# Mutations at the interface of a nanobody and a Ruegeria acetyltransferase

The target was ribosomal-protein-alanine N-acetyltransferase from Ruegeria.

Target sequence: MTPEIMADIHAAAFTQSRPWNAVEFANLMANRFNHTVGDKHSFALIQVIAGEAELITIATHPDYQRRGLARRVMTDWHTKARVLGVSRAFLDVASDNLPAISLYQAFGYTPCATRKGYYRRENCHNVDAIVMECRLSGK

Starting nanobody (VHH), numbered sequentially along the chain: QVQLVESGGGLVQSGDSLRLSCTASGRHFDLYDMGWYRQAPGKRRELVADIRIGGSTNYADSVKGRFTISRDNTKDTVYLQMNSLKPEDTAVYYCNAEMGSKGVEYWGKGTQVTVSS

Modelled complex:
């Protein structure tokens, strides 16, 4: 997985916010707490600190959605987190992003908090974030 | 959630230098673009300088060559070195942190810089 591939996917998937470019992904990848998994059409960036993992971003190229790629990336980053000794994973998701919420629930995530007005929407009301968590066993 | 605390403001004379600091608390400082904004009485808040997560910087024309923004990710701190200060630089200076990919933004409470002639 290269910074250029991640930048291309991120730009295609995140058209209403500032996507990160290849230089920025390279800088993020240089941080020892940051980890990436994925292929040329879908990826995740996670941060691992003190036995906990946070999903920072997950993206699938719009032309390749609904083909199980996000599900594979979820499996892959959970596998990597277990290798790194992680026992707990968590994430923030927009309360109106029902497809993402369904994906996370399928992986055992449950809501644990709400952040009111967390996501800014251009020309719209802000959207709440749902904080979701999942226990990762050492199996 | 990120909290931003500015420091280093004060009263100085024209031609003096001043260094502002903004310390962030919370997770993920390395994921935030950091910036300094200022607001003089009766004026809109304006960008002074920003520094992105990749290290690229941008400056307002009025401060180019005099001000330098830098960041230290090991201390979760962004700096604004202000040289050759002018009375026109008098304003409240605000620290800003933004993660554009998530649409998340935080502001400090600001620090006053006053430049007398």
């Amino acid at each position: 997985m290269t910074p250029e591939i991640m930048a291309d996917i991120h730009a295609a998937a995140f058209t209403q916010s500032r996507p990160w470019n290849a230089v920025e992904f390279a800088n993020l990848m240089a941080n020892r707490f940051n980890h990436t998994v994925g292929d040329k059409h879908s990826f995740a960036l996670i941060q691992v600190i003190a036995g906990e993992a946070e999903l920072i971003t997950i993206a699938t190229h719009p032309d390749y959605q609904r083909r199980g790629l996000a599900r594979r990336v979820m499996t892959d980053w959970h596998t990597k987190a277990r290798v790194l000794g992680v026992s707990r994973a968590f994430l923030d998701v927009a309360s109106d992003n029902l497809p993402a919420i369904s994906l996370y629930q399928a992986f055992g995530y449950t809501p644990c908090a709400t952040r009111k007005g967390y996501y800014r929407r251009e020309n719209c009301h802000n959207v709440d974030a749902i904080v979701m968590e999942c226990r990762l066993s050492g199996k | 959630q990120v909290q931003l605390v500015e420091s280093g403001g004060g009263l100085v004379q024209s031609g003096d230098s001043l260094r502002l600091s903004c310390t962030a608390s919370g997770r993920h400082f390395d994921l935030y673009d950091m910036g300094w904004y200022r607001q003089a009485p009766g004026k809109r808040r304006e960008l002074v300088a920003d520094i992105r997560i990749g290290g690229s910087t941008n400056y307002a024309d009025s401060v180019k060559g005099r001000f330098t923004i830098s960041r230290d990710n090991t201390k979760d701190t962004v700096y604004l070195q202000m040289n050759s200060l002018k009375p026109e630089d008098t304003a409240v200076y605000y620290c800003n942190a933004e993660m554009g990919s998530k649409g998340v933004e935080y502001w400090g409470k600001g620090t006053q810089v006053t430049v007398s002639s």

All structures and effects described here were predicted, and none rests on a binding measurement.

## CDR3 and CDR1 around target W20 and N31

The first candidate combined G100S and S101F in CDR3, and modelling suggested far better binding than for the starting design. F101 kept the serine's backbone hydrogen bond with target R18 and its packing on target W20, while also reaching target H10, F14 and T57. S100 added a hydrogen bond to the backbone of target R18, which glycine had only grazed. Filling a largely aromatic pocket and anchoring the loop could both have helped, but their effects were not separated. This candidate became the current lead.

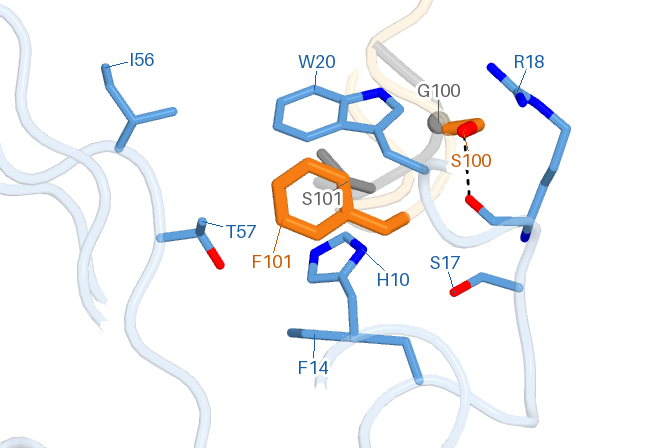
G100S and S101F near target H10, F14, R18, W20 and T57, with old side chains gray, new ones orange and target residues blue. Each close-up shows one of several predicted models, with close polar atoms joined by dashes; only those that persist from model to model count as bonds in the text.

Carrying L31V in CDR1, the binder was expected to attach about as firmly as the current lead. Valine retained leucine's packing against target W20 and I56 and also met target L28. This hydrophobic patch apparently tolerated a smaller aliphatic group without rewarding it, and L31 was kept.

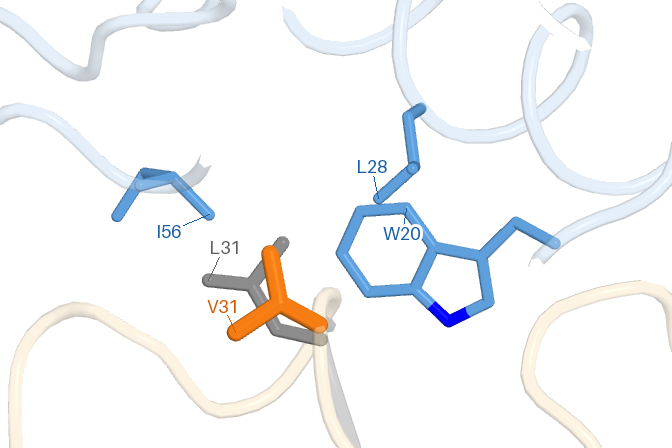
L31V beside target W20, L28 and I56.

With D30E in CDR1 and Y106H in CDR3, the predicted complex was tighter than with the current lead. D30 had formed hydrogen bonds to target N31 and N34, whereas E30 only brushed target N31 and Q47. Binder position 106 had marginal contact with target Y118 both before and after. These contacts did not explain the gain. Both mutations were carried forward.

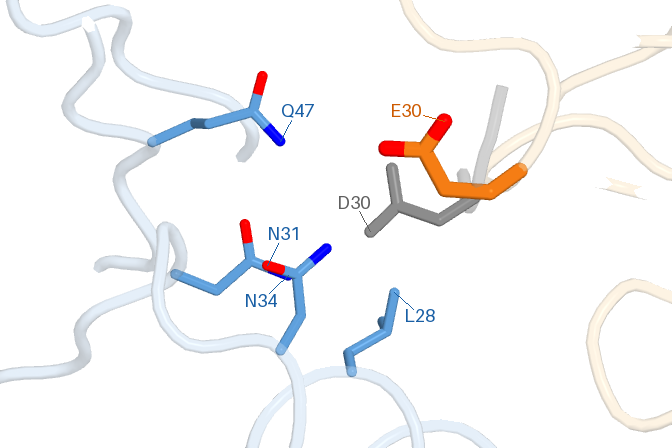
D30E beside target L28, N31, N34 and Q47.

## The surfaces at target R18, E24 and R120

D33V in CDR1 was predicted to be strongly detrimental to binding. D33 had formed a salt bridge with target R18, despite lying near the like charge of target E24. The variant could not be placed reliably on the target, suggesting that the bridge, which valine cannot form, mattered more than any repulsion.

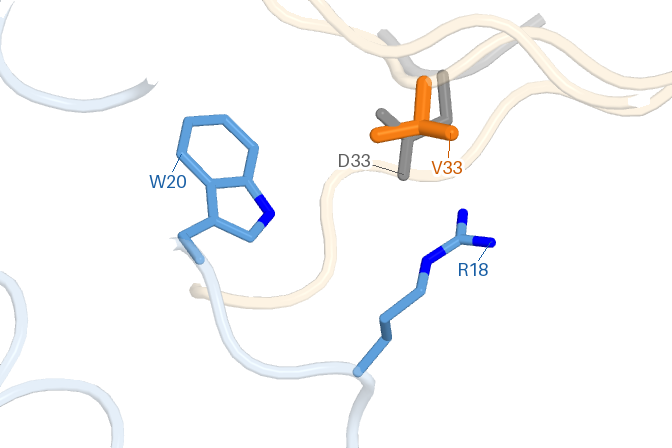
D33V beside target R18 and W20.

The candidate with Y32N in CDR1 and I53W in CDR2 looked like a large step backward in the predictions. Y32 had scarcely contacted target Y118, while I53 had rested against target W20, E24 and L28. Tryptophan may have been too bulky there, but no dependable binding geometry emerged, and neither mutation was tested alone.

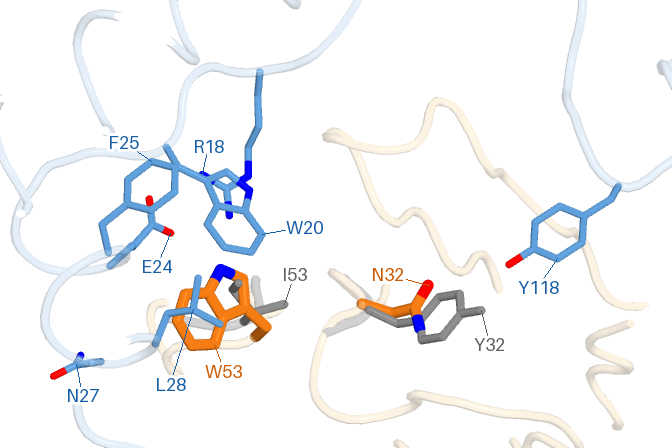
Y32N and I53W with target W20, E24, L28 and Y118.

The computed affinity of the CDR3 variant E105P came out far behind that of the current lead. Proline still lay against target R120 but lost glutamate's salt bridge to it. The backbone hydrogen bond between binder G103 and target R120 also disappeared, so proline probably disturbed the loop's shape as well as removing a useful charge.

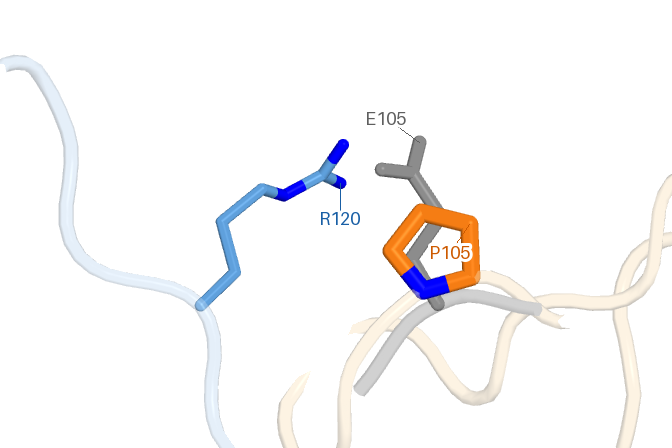
E105P beside target R120.

Modelling E98K, also in CDR3, suggested poorer binding. E98 had made another salt bridge with target R120, whereas lysine found no stable partner. A positive side chain was presumably ill suited to the neighbourhood of this arginine, and both binder glutamates were retained.

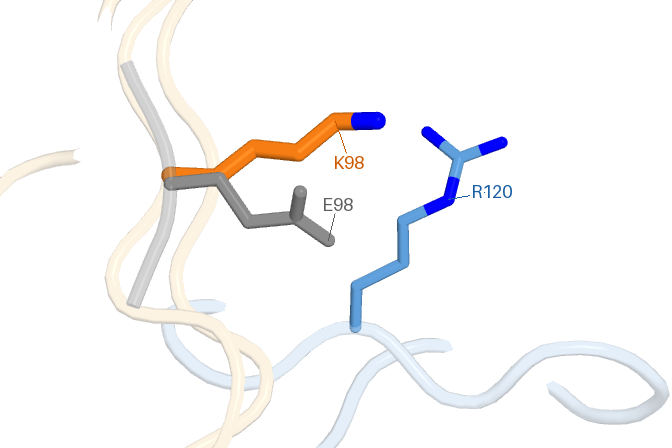
E98K beside target R120.

## The aromatic pocket and its surroundings

Carrying E30Q in CDR1 and F101D in CDR3, the binder was expected to attach less firmly. Q30 gained packing on target L28 and a hydrogen bond to target N31. D101 still touched target H10 and W20 and formed a hydrogen bond to target T57, but lost the ring's contact with target F14. Binder M99 also left target W20. The new polar contacts may not have repaid the cost of placing a carboxylate among aromatic rings, although the pairing left the cause uncertain.

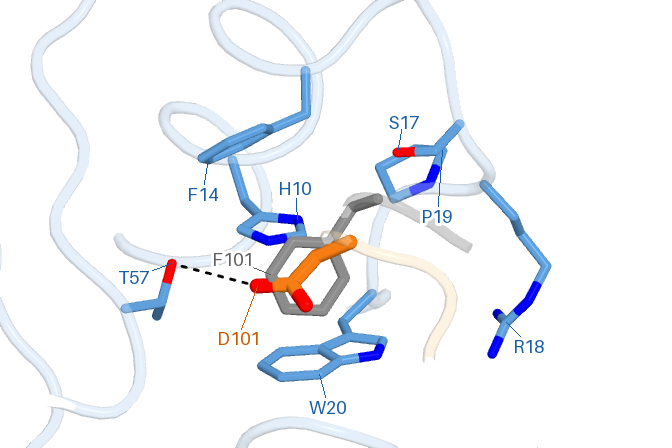
F101D among target H10, F14, W20 and T57.

With Y32K in CDR1 and R52Y in CDR2, the modelled complex was much looser. K32 lost tyrosine's faint contact with target Y118. Y52 packed on target R18 as arginine had, without the like charge. Elsewhere, binder M99 lost target W20, and binder K102 exchanged its hydrogen bond to the backbone of target I56 for a salt bridge with target D92. Removing an apparent repulsion thus brought no net benefit in this pair, perhaps because CDR3 shifted.

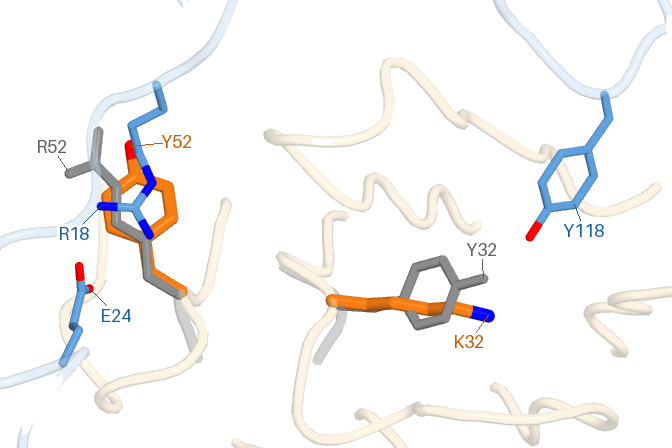
Y32K and R52Y with target R18, E24 and Y118.

Together, L31M in CDR1 and R52S in CDR2 were predicted to be strongly detrimental. M31 kept target I56 but traded target W20 for L28, and the short S52 gave up arginine's packing on target R18. Binder I53 and M99 lost contact with target L28 and W20, respectively. R52 may have supported this region despite its charge, although neither of its replacements was tested alone.

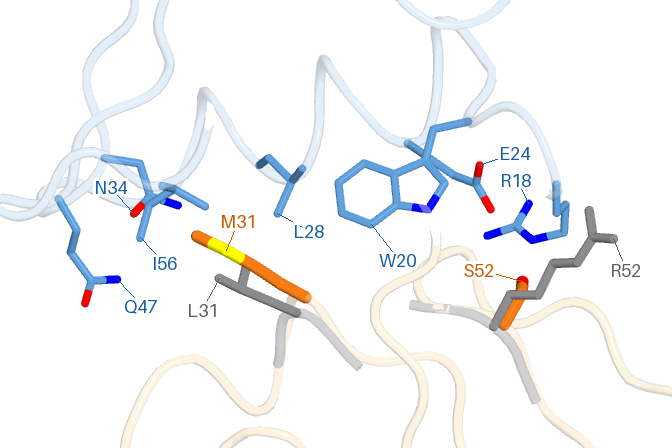
L31M and R52S with target R18, W20, E24, L28 and I56.

The CDR3 mutant K102E looked like a step backward in predicted binding. Lysine had donated a hydrogen bond to the backbone of target I56, which a carboxylate cannot do. Glutamate only skimmed target I56, T57 and Y119, and the adjacent binder F101 lost its packing on target T57. The site therefore seemed to prefer a donor.

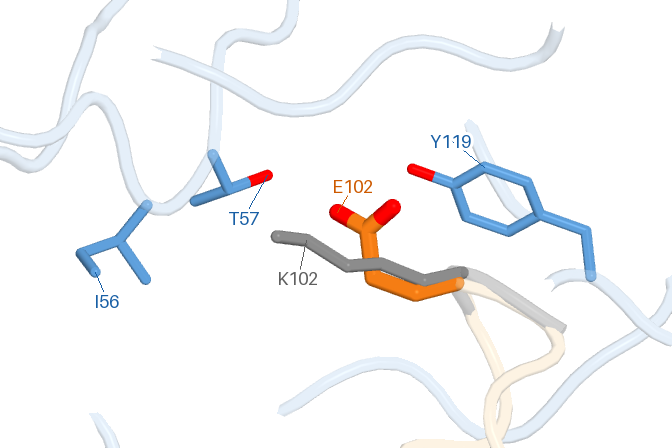
K102E beside target I56, T57 and Y119.

With D33T in CDR1 and G54I in CDR2, computed affinity fell far behind that of the current lead. No reliable pose was obtained. Threonine could not replace the salt bridge to target R18, consistent with the D33V result. Isoleucine might also have crowded target E24 and N27, which glycine had lightly touched, but its share of the loss was unknown.

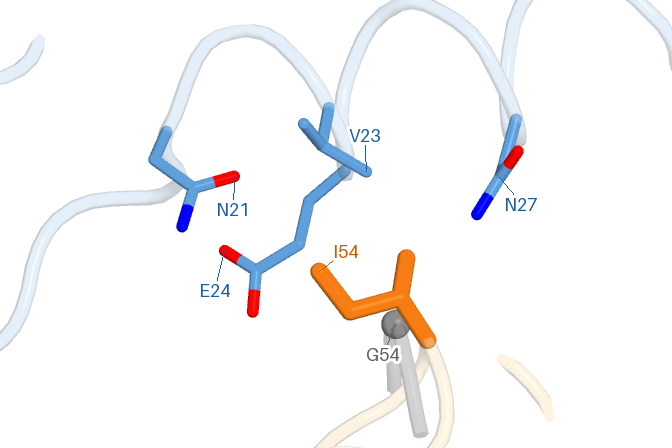
G54I, laid onto the earlier design's pose, near target N21, V23, E24 and N27.

## Packing on either side of target W20

Modelling L31F in CDR1 suggested better binding. Phenylalanine preserved leucine's contacts with target W20 and I56 and extended to target L28, L45 and Q47. Next to it, binder E30 gained packing on target L28 and hydrogen bonds to target N31 and N34, although binder H28 lost a hydrogen bond to target Q47. The ring probably filled this mostly hydrophobic patch more completely than leucine or valine. The candidate became the current lead.

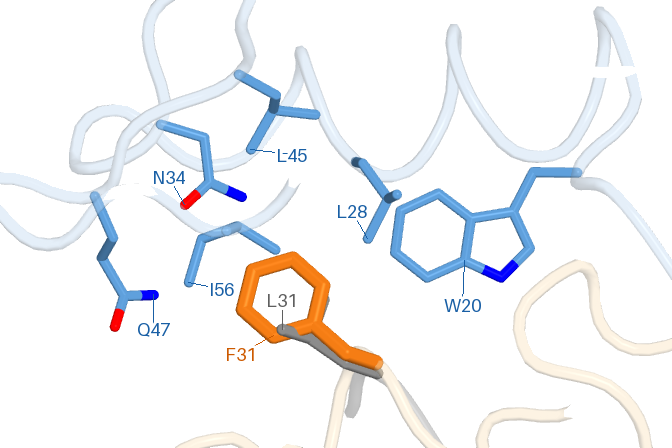
L31F among target W20, L28, L45, Q47 and I56.

Carrying F101M in CDR3, the binder was expected to hold the target less firmly. Methionine maintained contact with target H10, F14 and W20 but not T57. Hydrophobicity alone seemed insufficient, as a flexible chain may match this pocket less well than a flat ring.

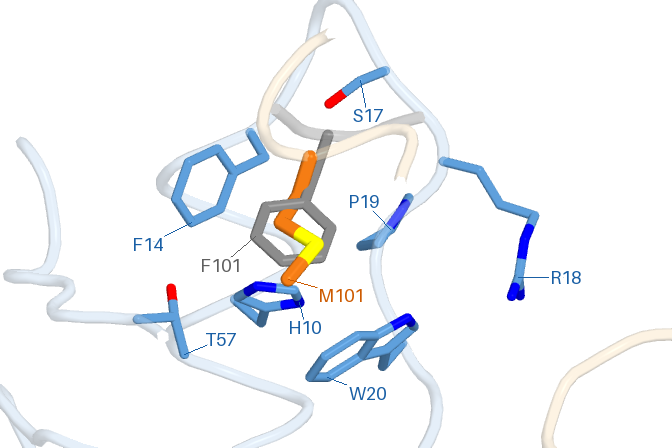
F101M among target H10, F14, W20 and T57.

The complex bearing E30F and the reversion F31L, both in CDR1, was predicted to be looser. F30 lay against target L28 and Q47 but could not reproduce glutamate's hydrogen bonds to target N31, N34 and Q47. L31 gave up the ring's contacts with target L28, L45 and Q47. Because leucine had already ranked below phenylalanine here, the reversion alone could have accounted for the loss.

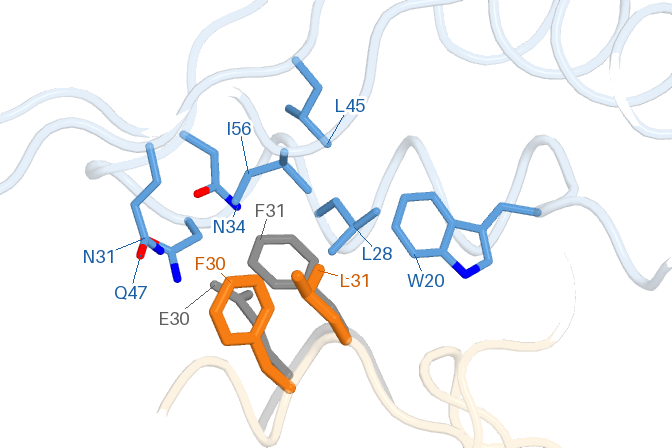
E30F and F31L with target L28, N31, N34, L45 and Q47.

S100F in CDR3 was computed to be detrimental to binding. Phenylalanine still packed against target R18 but lost serine's hydrogen bond to that residue's backbone. A small hydroxyl group apparently served this position better than added nonpolar surface.

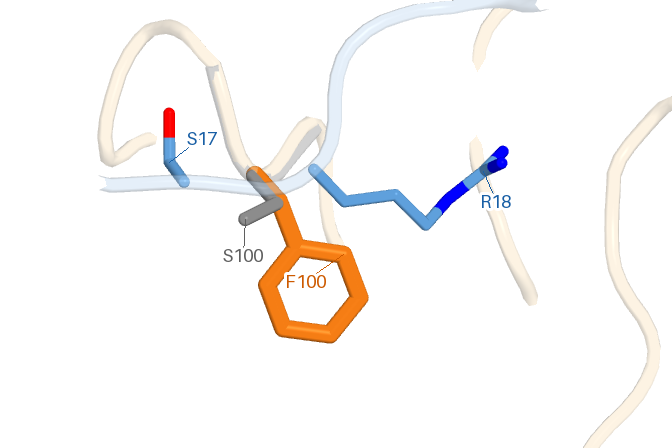
S100F beside target S17 and R18.

Pairing F31L in CDR1 with I53V in CDR2 looked like a major setback for predicted binding. L31 again lacked the contacts with target L45 and Q47. V53 stayed against target E24 and L28 and made a backbone hydrogen bond to target N27, but no longer reached target W20. The loss exceeded the earlier difference between leucine and phenylalanine, suggesting that shortening I53 carried its own cost.

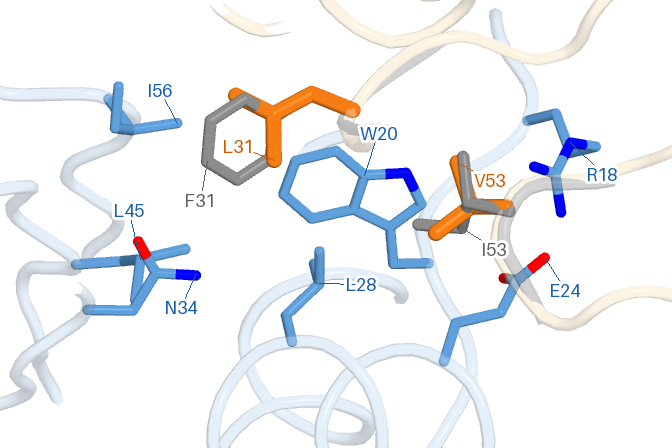
F31L and I53V with target W20, E24, L28, L45 and I56.

The modelled affinity of the CDR3 variant F101N came out far behind that of the current lead. Asparagine retained target H10 and W20 but lost F14 and T57, and binder M99 slipped off target W20. New contacts from binder K102 to target D92 and Y119 did not compensate. The small polar amide probably left the pocket underfilled.

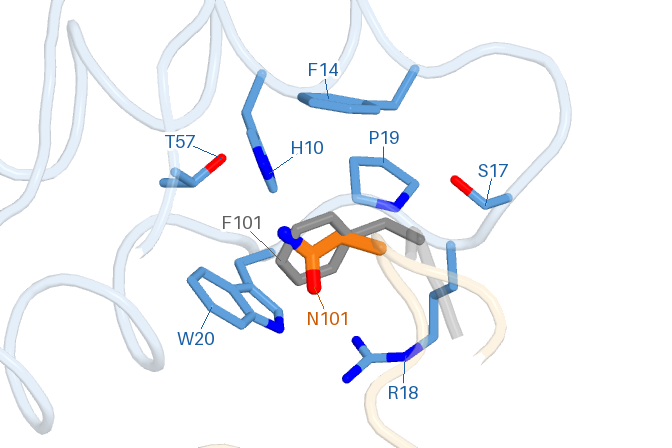
F101N among target H10, F14, W20 and T57.

## The assembled interface

The best design carried D30E, L31F, G100S, S101F and Y106H. It was predicted to bind far better than the starting nanobody, and its interface was modelled with moderate confidence.

Final sequence: QVQLVESGGGLVQSGDSLRLSCTASGRHFEFYDMGWYRQAPGKRRELVADIRIGGSTNYADSVKGRFTISRDNTKDTVYLQMNSLKPEDTAVYYCNAEMSFKGVEHWGKGTQVTVSS

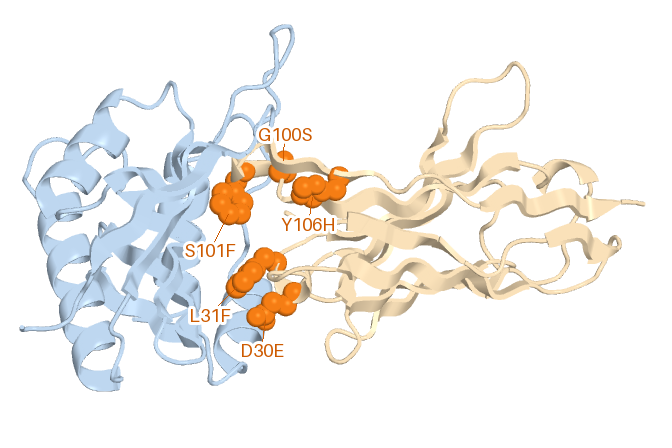
The whole final complex, with the target pale blue, the binder pale orange and side chains that differ from the start as orange spheres.

The predictions favored hydrophobic packing around target W20, with phenylalanine at binder positions 31 and 101 and, on less direct evidence, isoleucine at 53. Around this core they favored acidic binder residues facing the target's arginines: D33 for target R18, and E98 and E105 for target R120. They also favored hydrogen-bond donors to the target backbone, namely serine at binder position 100 and lysine at 102. Binder E30, R52 and H106 were retained, but their individual value was not established.

In the binder, the predictions argued against smaller or polar residues at 101, a bulky ring at 100, proline at 105, and removal or reversal of the charges at 33, 98 and 102. Aromatic rings were favored where they reached further into a hydrophobic pocket, while salt bridges and hydrogen bonds to the target backbone were generally best preserved.